Side-chain substitutions in a minibinder against a DUF2384 domain-containing protein

The target was a protein containing DUF2384, a domain of unknown function, and the sequence used may be only one domain of it. The site lay in the C-terminal half of that sequence, where helices and loops presented a hydrophobic patch bordered by charged residues. The binder was a helical minibinder of 67 residues. All structures and binding effects described here came from computation, and none was measured.

Target sequence: MAIQHKTADKRREMGAAAMRTYPNISHAWGLKESEAALLLGVPDSTYRRWKQAPENARLDANHLERMSLILGIYKALHILLPSKEAADSWLQRANRNPLFAGHTPMERLLNGQVSDLYVVRQHLDATRGGGHA

Starting binder sequence: MSVAEKAVKEIKKNKGKKDPKLLANDIKNEVESEEQAKELRKALKKLSKTATSEEKQVIDDLFFELI

Here is the predicted structure of the unmutated complex.
Amino acid sequence: MAIQHKTADKRREMGAAAMRTYPNISHAWGLKESEAALLLGVPDSTYRRWKQAPENARLDANHLERMSLILGIYKALHILLPSKEAADSWLQRANRNPLFAGHTPMERLLNGQVSDLYVVRQHLDATRGGGHA
Amino acid sequence: MSVAEKAVKEIKKNKGKKDPKLLANDIKNEVESEEQAKELRKALKKLSKTATSEEKQVIDDLFFELI
């Protein structure tokens, strides 16, 4: 049994878990299927196949990085905002913060770069954890 | 009174008299530190559990200004 077999099994388990969760998050955010696929960095047909059979999803390191950032954004919003409705709507509301310049945070995310996910995640983490225990 | 305690009292007292966005902006302008912002967010989260629809509108507008 190769040592790399255990690492591949771990990645497969992470990808399956992610694909059981992410479609629900994308739905809560009001995303079209094509938009959800774009954030994850996969073609629409790939996203549909993985959504239907999460155990068969084969997320590579880049997909898992995007997923980690997406889940972190979701978690941070639900910590920061008082209700599920507010947390699920924040990305779709115009935001005057210079990072968004009056556009929605979702517009920034839908540029499709991993750096856009990182910037939004870092902003929320800083707001959540800036100087508090 | 803290900024957070003052804000909660002002939101409860308003009863639709002041425009929600204006009240939210006035309250935001009293926040001078991240510690005050953290305390305010915590207090608003607690208030939102029992808030009227008018109060929720102010709370939502204020949260979106703080984040």
């Amino acid at each position: 049994m190769a040592i790399q077999h255990k690492t591949a099994d771990k990645r497969r388990e992470m990808g399956a878990a992610a694909m059981r969760t992410y479609p629900n998050i994308s739905h809560a955010w009001g995303l079209k299927e094509s938009e959800a696929a774009l954030l994850l960095g996969v073609p629409d047909s790939t996203y549909r196949r993985w959504k239907q059979a999460p155990e068969n999803a084969r997320l590579d390191a880049n997909h898992l990085e995007r997923m980690s950032l997406i889940l972190g954004i979701y978690k941070a919003l639900h910590i920061l905002l008082p209700s599920k409705e507010a947390a699920d709507s924040w990305l779709q509301r115009a935001n005057r913060n210079p990072l968004f310049a009056g556009h929605t945070p979702m517009e920034r995310l839908l540029n499709g770069q991993v750096s856009d996910l990182y910037v939004v995640r870092q902003h929320l983490d800083a707001t959540r954890g800036g100087g508090h225990a | 009174m803290s900024v957070a305690e003052k804000a909660v009292k002002e939101i409860k007292k308003n009863k639709g008299k002041k425009d929600p966005k204006l009240l939210a902006n006035d309250i935001k302008n009293e926040v001078e530190s991240e510690e005050q912002a953290k305390e305010l967010r915590k207090a608003l989260k607690k208030l939102s559990k029992t808030a009227t629809s008018e109060e929720k509108q102010v709370i939502d507008d204020l949260f979106f200004e703080l984040i």

In the starting model, the binder met the target through its third and fourth helices and its last residue. On helix 3, R41 lay against target L80 and T127, while K45 hydrogen-bonded to the backbone of target I79 and rested on P82. On helix 4, F63 covered target L81 and P82, F64 lay against target W90 and R93, and E65 formed a salt bridge with target R96. The terminal I67 sat among target L80, L81 and W90.

A script chose the substitutions, all of them in the binder. Each candidate was built from and compared with the template, meaning the best design up to that point, which was initially the starting binder.

E65D+I67L was predicted to loosen the binder's hold on the target relative to the template. E65 had paired with target R96, and I67 had contacted target L80, L81 and W90 while its backbone hydrogen-bonded to H123. The candidate could not be placed reliably on the target, so its contacts were unknown. Aspartate keeps the charge but shortens the reach, and leucine keeps the size but moves the branch point. Either change could have spoiled the fit.

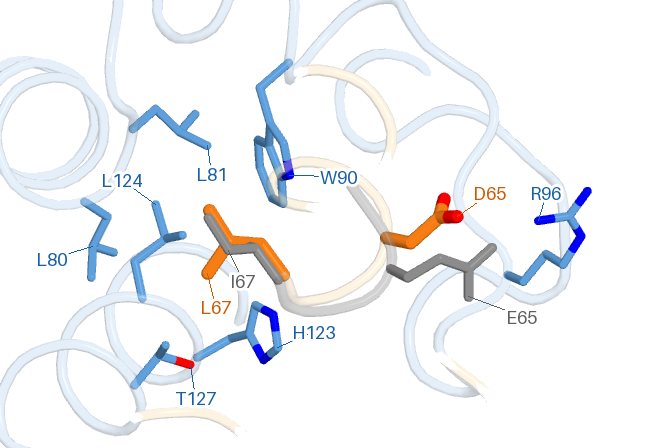
I67L and E65D near target L80, L81, W90, R96 and H123, with old side chains in gray, new ones in orange and target residues in blue. Throughout, dashed lines are the polar contacts of just the one model drawn; only those that persist from model to model count as bonds in the text.

With L66Y, the modelled complex seemed more loosely bound. L66, on helix 4, had only grazed target T127, yet the tyrosine version had no dependable bound position. So slight a contact did not explain the loss.

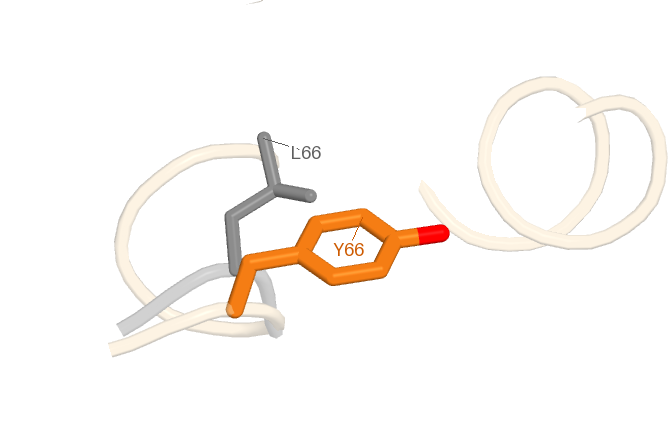
L66Y, with no target residue close enough to be drawn.

E65Q amounted to a predicted setback. Glutamine is about as long as glutamate but uncharged, so it cannot form the salt bridge that E65 had made with target R96. The binding mode became uncertain, suggesting that the negative charge helped hold this end of helix 4 in place.

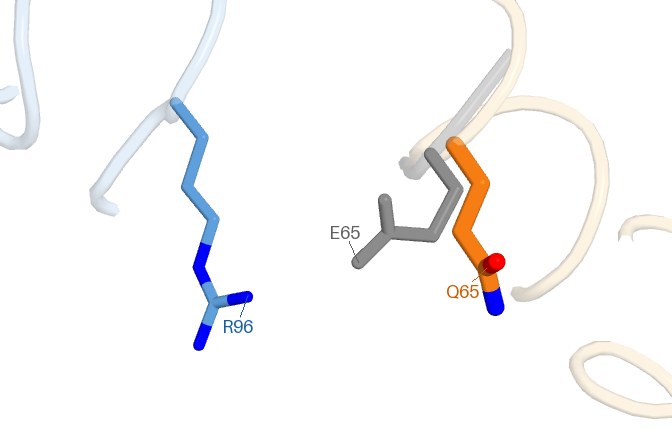
E65Q beside target R96.

For F63V+L66Q, the binding outlook was likely negative. The F63 ring had covered target L81 and P82, L66 had brushed target T127, and the candidate found no convincing placement. Valine offers much less hydrophobic surface than phenylalanine, and glutamine is more polar than leucine, but their effects could not be separated.

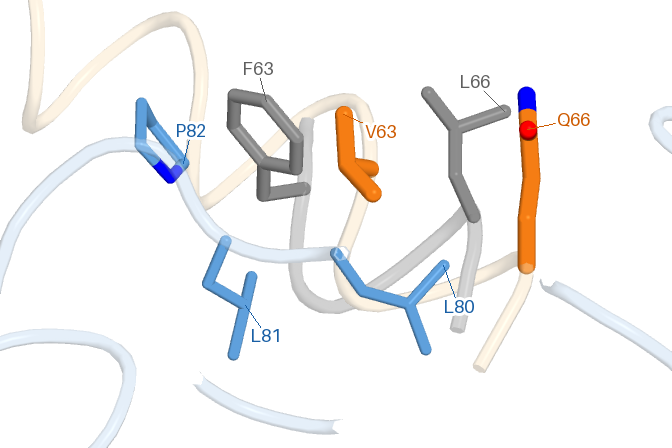
F63V and L66Q with target L80, L81 and P82.

K45F+F63R was likely detrimental to binding compared with the template. Phenylalanine cannot supply the side-chain hydrogen bond that K45 had made to the backbone of target I79. Arginine put a charge where F63 had met the nonpolar target residues L81 and P82. Either mismatch might account for the lack of a trustworthy complex.

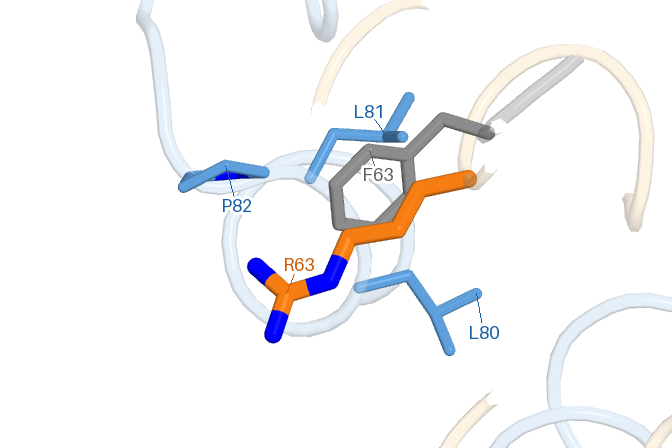
F63R near target L80, L81 and P82.

K38Q left the predicted hold about as it was. On helix 3, K38 had made a glancing contact with A133, the target's last residue, and Q38 made similarly light contacts with target T127 and G129. Trading one marginal contact for others apparently mattered little, and the template kept its lysine.

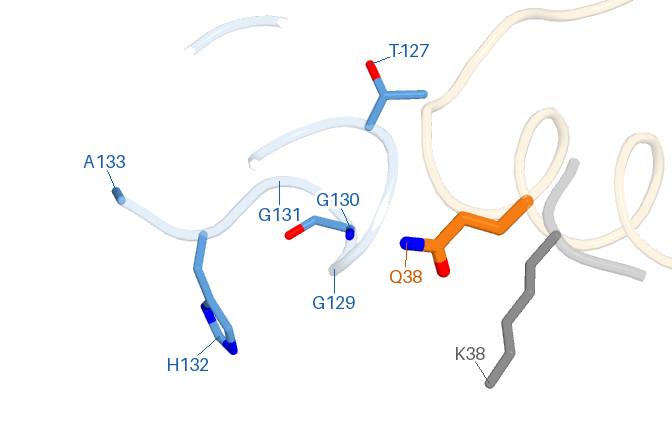
K38Q beside target T127 and the stretch from G129 to A133.

With K45I+F64Y, the computed complex appeared less tightly bound. Isoleucine removed the amine with which K45 had reached the backbone of target I79. Tyrosine added a hydroxyl to the ring that had lain against target W90 and R93, possibly where there was no room or partner for it. No reliable arrangement emerged, and neither substitution could be singled out.

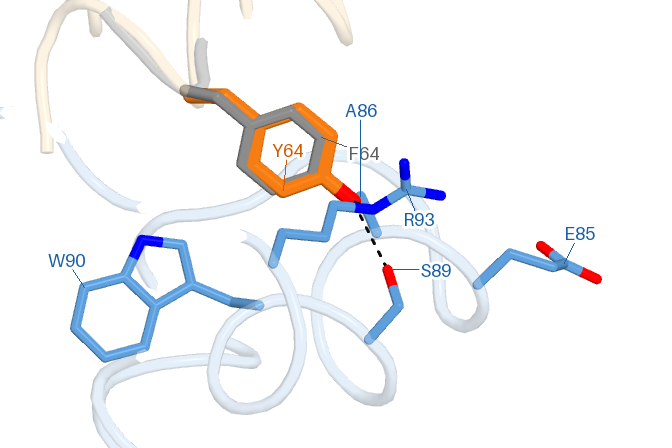
F64Y among target E85, A86, S89, W90 and R93.

The prediction for K38Y+F63W was a setback. K38 had only skimmed target A133, whereas F63 had sat firmly on target L81 and P82. Tryptophan might have been too bulky for that spot, although the tyrosine could also have contributed. The candidate's position on the target was too uncertain to tell.

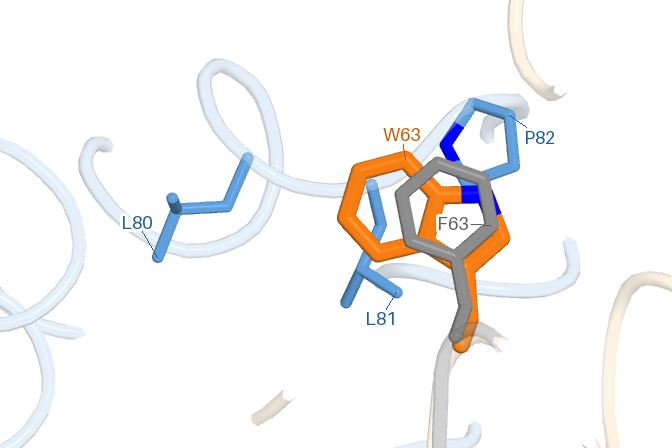
F63W near target L80, L81 and P82.

The binding outlook for F63Y was probably unfavorable. It added only a hydroxyl to the ring covering target L81 and P82, and this was enough to leave the complex poorly defined. Together with the valine, arginine and tryptophan candidates, it suggested that the spot suited a fully nonpolar ring of phenylalanine's size, though only tyrosine had been tested alone.

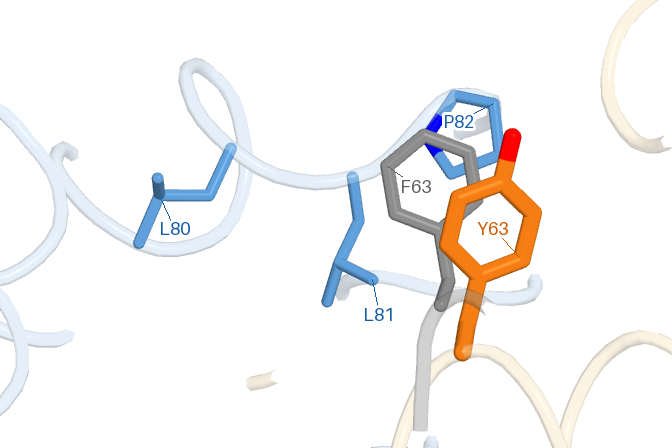
F63Y near target L80, L81 and P82.

L66A was expected to be detrimental to binding. As with tyrosine, replacing the leucine and its faint contact with target T127 left no credible bound model. Since both larger and smaller side chains fared worse, leucine may have helped seat the end of helix 4 within the binder itself. The target contacts did not settle this.

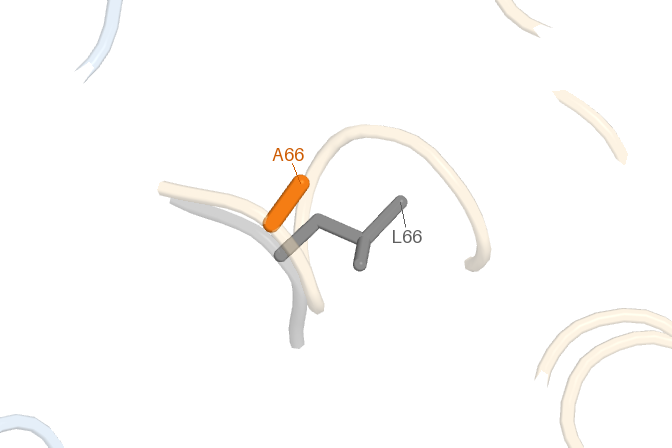
L66A, with no target residue near enough to be shown.

I67N weakened the predicted hold relative to the template. I67 had nestled among target L80, L81 and W90, while the asparagine version could not be positioned with any certainty. Asparagine could in principle keep the backbone hydrogen bond to target H123, so the likelier problem was a polar amide in hydrophobic surroundings. The starting binder remained the template.

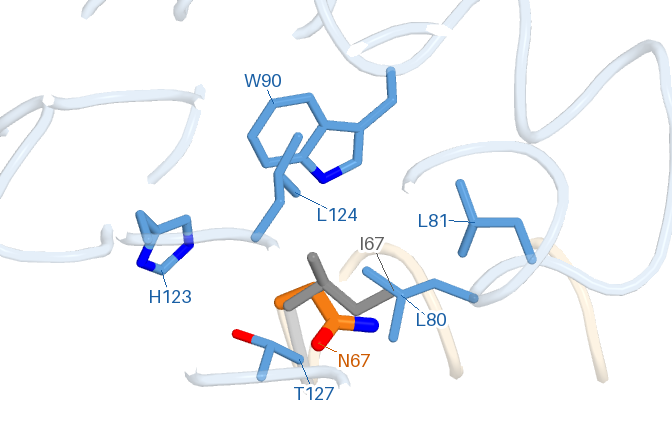
I67N among target L80, L81, W90, H123, L124 and T127.

With R41M, the modelled complex seemed far more tightly bound. On helix 3, R41 had pressed against target L80 and T127 and hydrogen-bonded to the T127 backbone. M41 kept only a light touch on T127, so added contacts at this position did not explain the gain. One possible reading was that the long, charged arginine had been costly to hold beside the hydrophobic patch, and that a smaller, neutral methionine let the surfaces settle together. This candidate became the template.

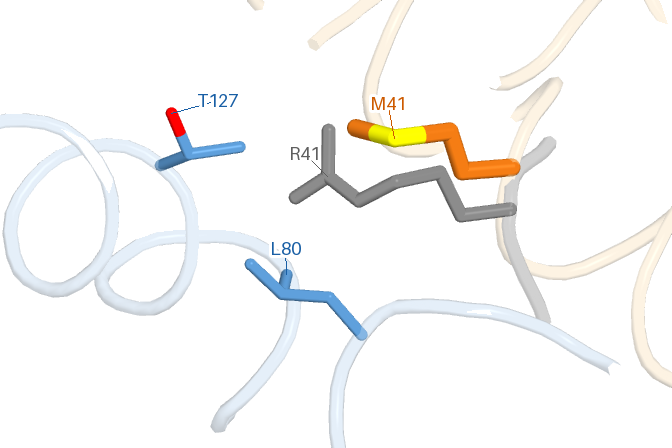
R41M beside target L80 and T127.

E10L+S48H came out as a predicted improvement. On helix 3, S48 had scarcely reached target P82, whereas H48 rested against it, as flat rings often do with proline. Position 10, on helix 1, had no persistent target contact as either glutamate or leucine. The histidine offered the more direct explanation, but an effect of leucine on the binder's fold could not be excluded. Both were carried into the template.

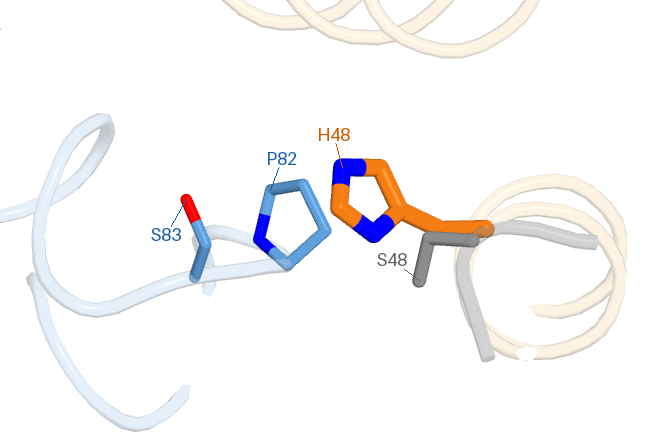
S48H beside target P82 and S83.

For D60N+I67A, the predicted binding outlook was strongly negative. D60, on helix 4, had lightly touched target P82 and A86. In this template, I67 contacted target T127 as well as L80, L81 and W90, and alanine would leave most of that space empty. The candidate had no dependable placement. That fitted the earlier losses involving leucine and asparagine at position 67, although D60N may have shared responsibility.

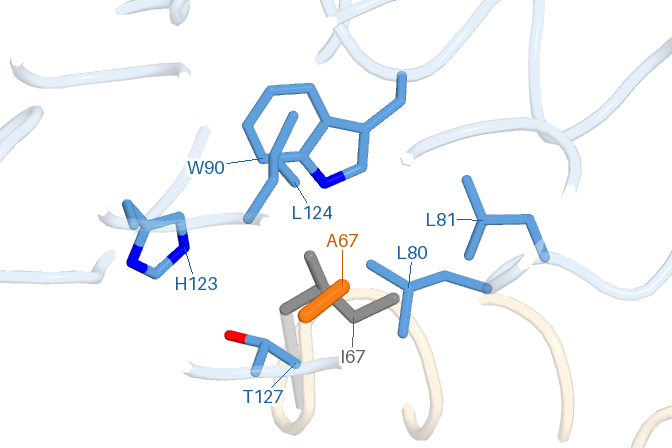
I67A among target L80, L81, W90, H123, L124 and T127.

N25Y+E34L was likely neutral for binding relative to the template. On helix 2, Y25 lay against target R96, which N25 had only brushed. On helix 3, E34 had rested on target G131, while L34 made just a slight contact with G130. A gain and a loss may have cancelled, or both contacts may have been unimportant. Neither substitution was kept.

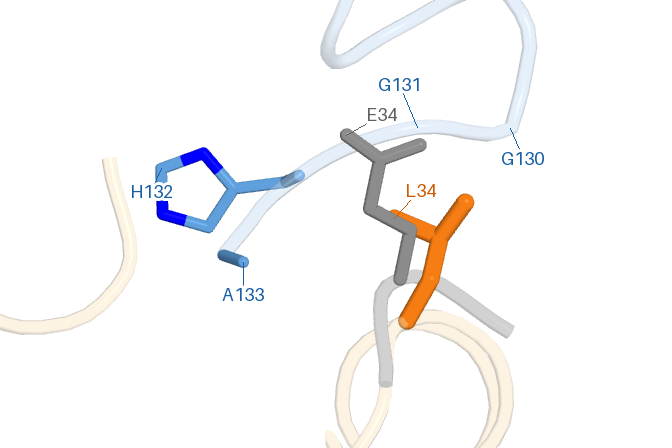
E34L beside target G130, G131, H132 and A133.

A37K+D60K was predicted to tighten the binder's hold. In place of the weak contacts of D60 with target P82 and A86, K60 lay along target E85 and formed a salt bridge with it. Binder F64 also gained a contact with target S89. Position 37, on helix 3, made no lasting target contact before or after. A longer, positive side chain near E85 was the plausible source of the gain, though D60K was not tested alone. Both lysines entered the template.

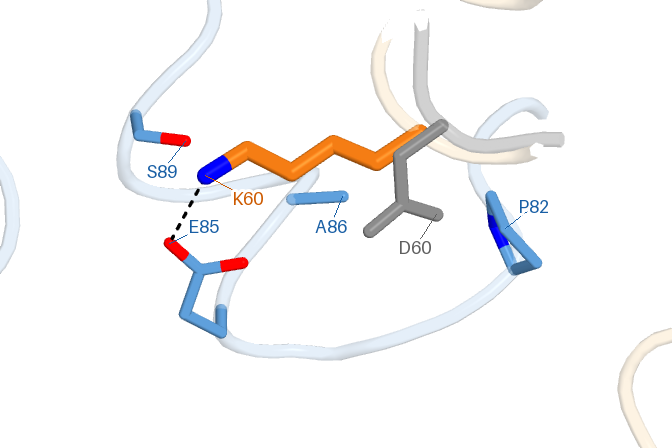
D60K near target P82, E85, A86 and S89.

With K13S+T52N, the computed complex seemed about as tightly bound as the template. Position 13 lay on helix 1 and position 52 in a loop, and neither engaged the target consistently with its old or new side chain. This was in keeping with the neutral outcome, and the pair was not retained.

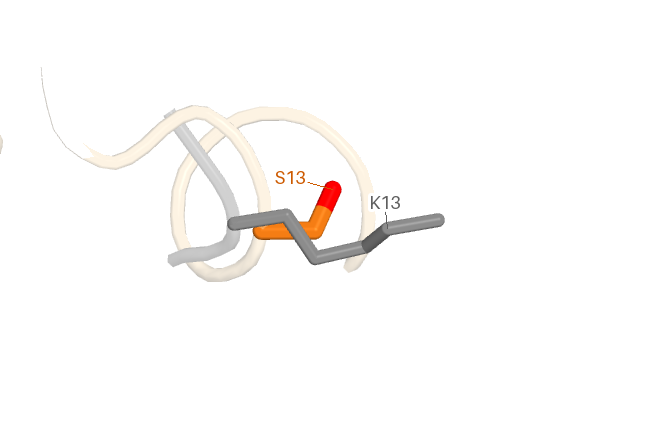
K13S, with no target residue close enough to appear.

The best design overall was the starting binder with E10L+A37K+R41M+S48H+D60K. It was predicted to bind far better than the start, and its interface was modelled with confidence.

Final binder sequence: MSVAEKAVKLIKKNKGKKDPKLLANDIKNEVESEEQKKELMKALKKLHKTATSEEKQVIKDLFFELI

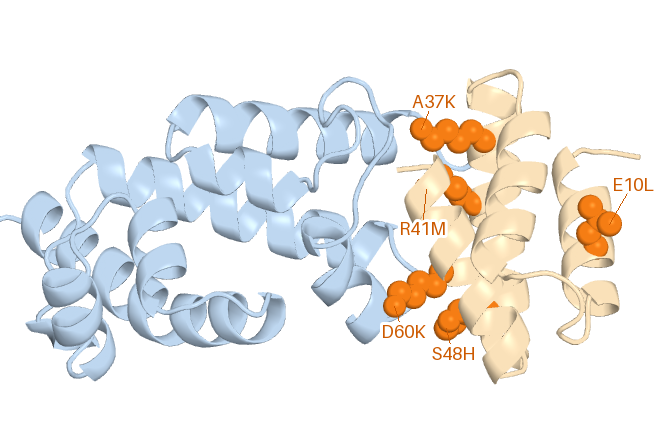
The whole final complex, with the target in pale blue, the binder in pale orange and the side chains that differ from the start as orange spheres.

Taken together, the predictions favored closely fitted nonpolar side chains on the target's patch of L80, L81, P82 and W90. Binder F63 covered L81 and P82, F64 spanned L81, A86, S89, W90 and R93, and I67 sat against L80, L81 and W90 with its backbone bonded to H123. Beside the patch, neutral methionine at binder position 41, against target T127, was strongly preferred to arginine. A histidine ring at position 48, against target P82, was part of a favored pair.

Around the rim, the predictions favored complementary charges, with binder E65 facing target R96 and K60 facing target E85. The final model also paired binder D61 with target R93, and it had binder K45 and K38 hydrogen-bonded to the target backbone at I79 and G130, respectively. Binder K21 sat near the like charge of target R93, a possible liability that was not tested.

The changes to avoid, by these predictions, were removing the charge at binder position 65, adding polarity at 63 or 67, and replacing L66 with tyrosine or alanine despite its slight target contact. Resizing F63, shrinking or reshaping I67, adding a hydroxyl to F64 and making K45 hydrophobic also looked unfavorable, although those changes were seen only in combination with others.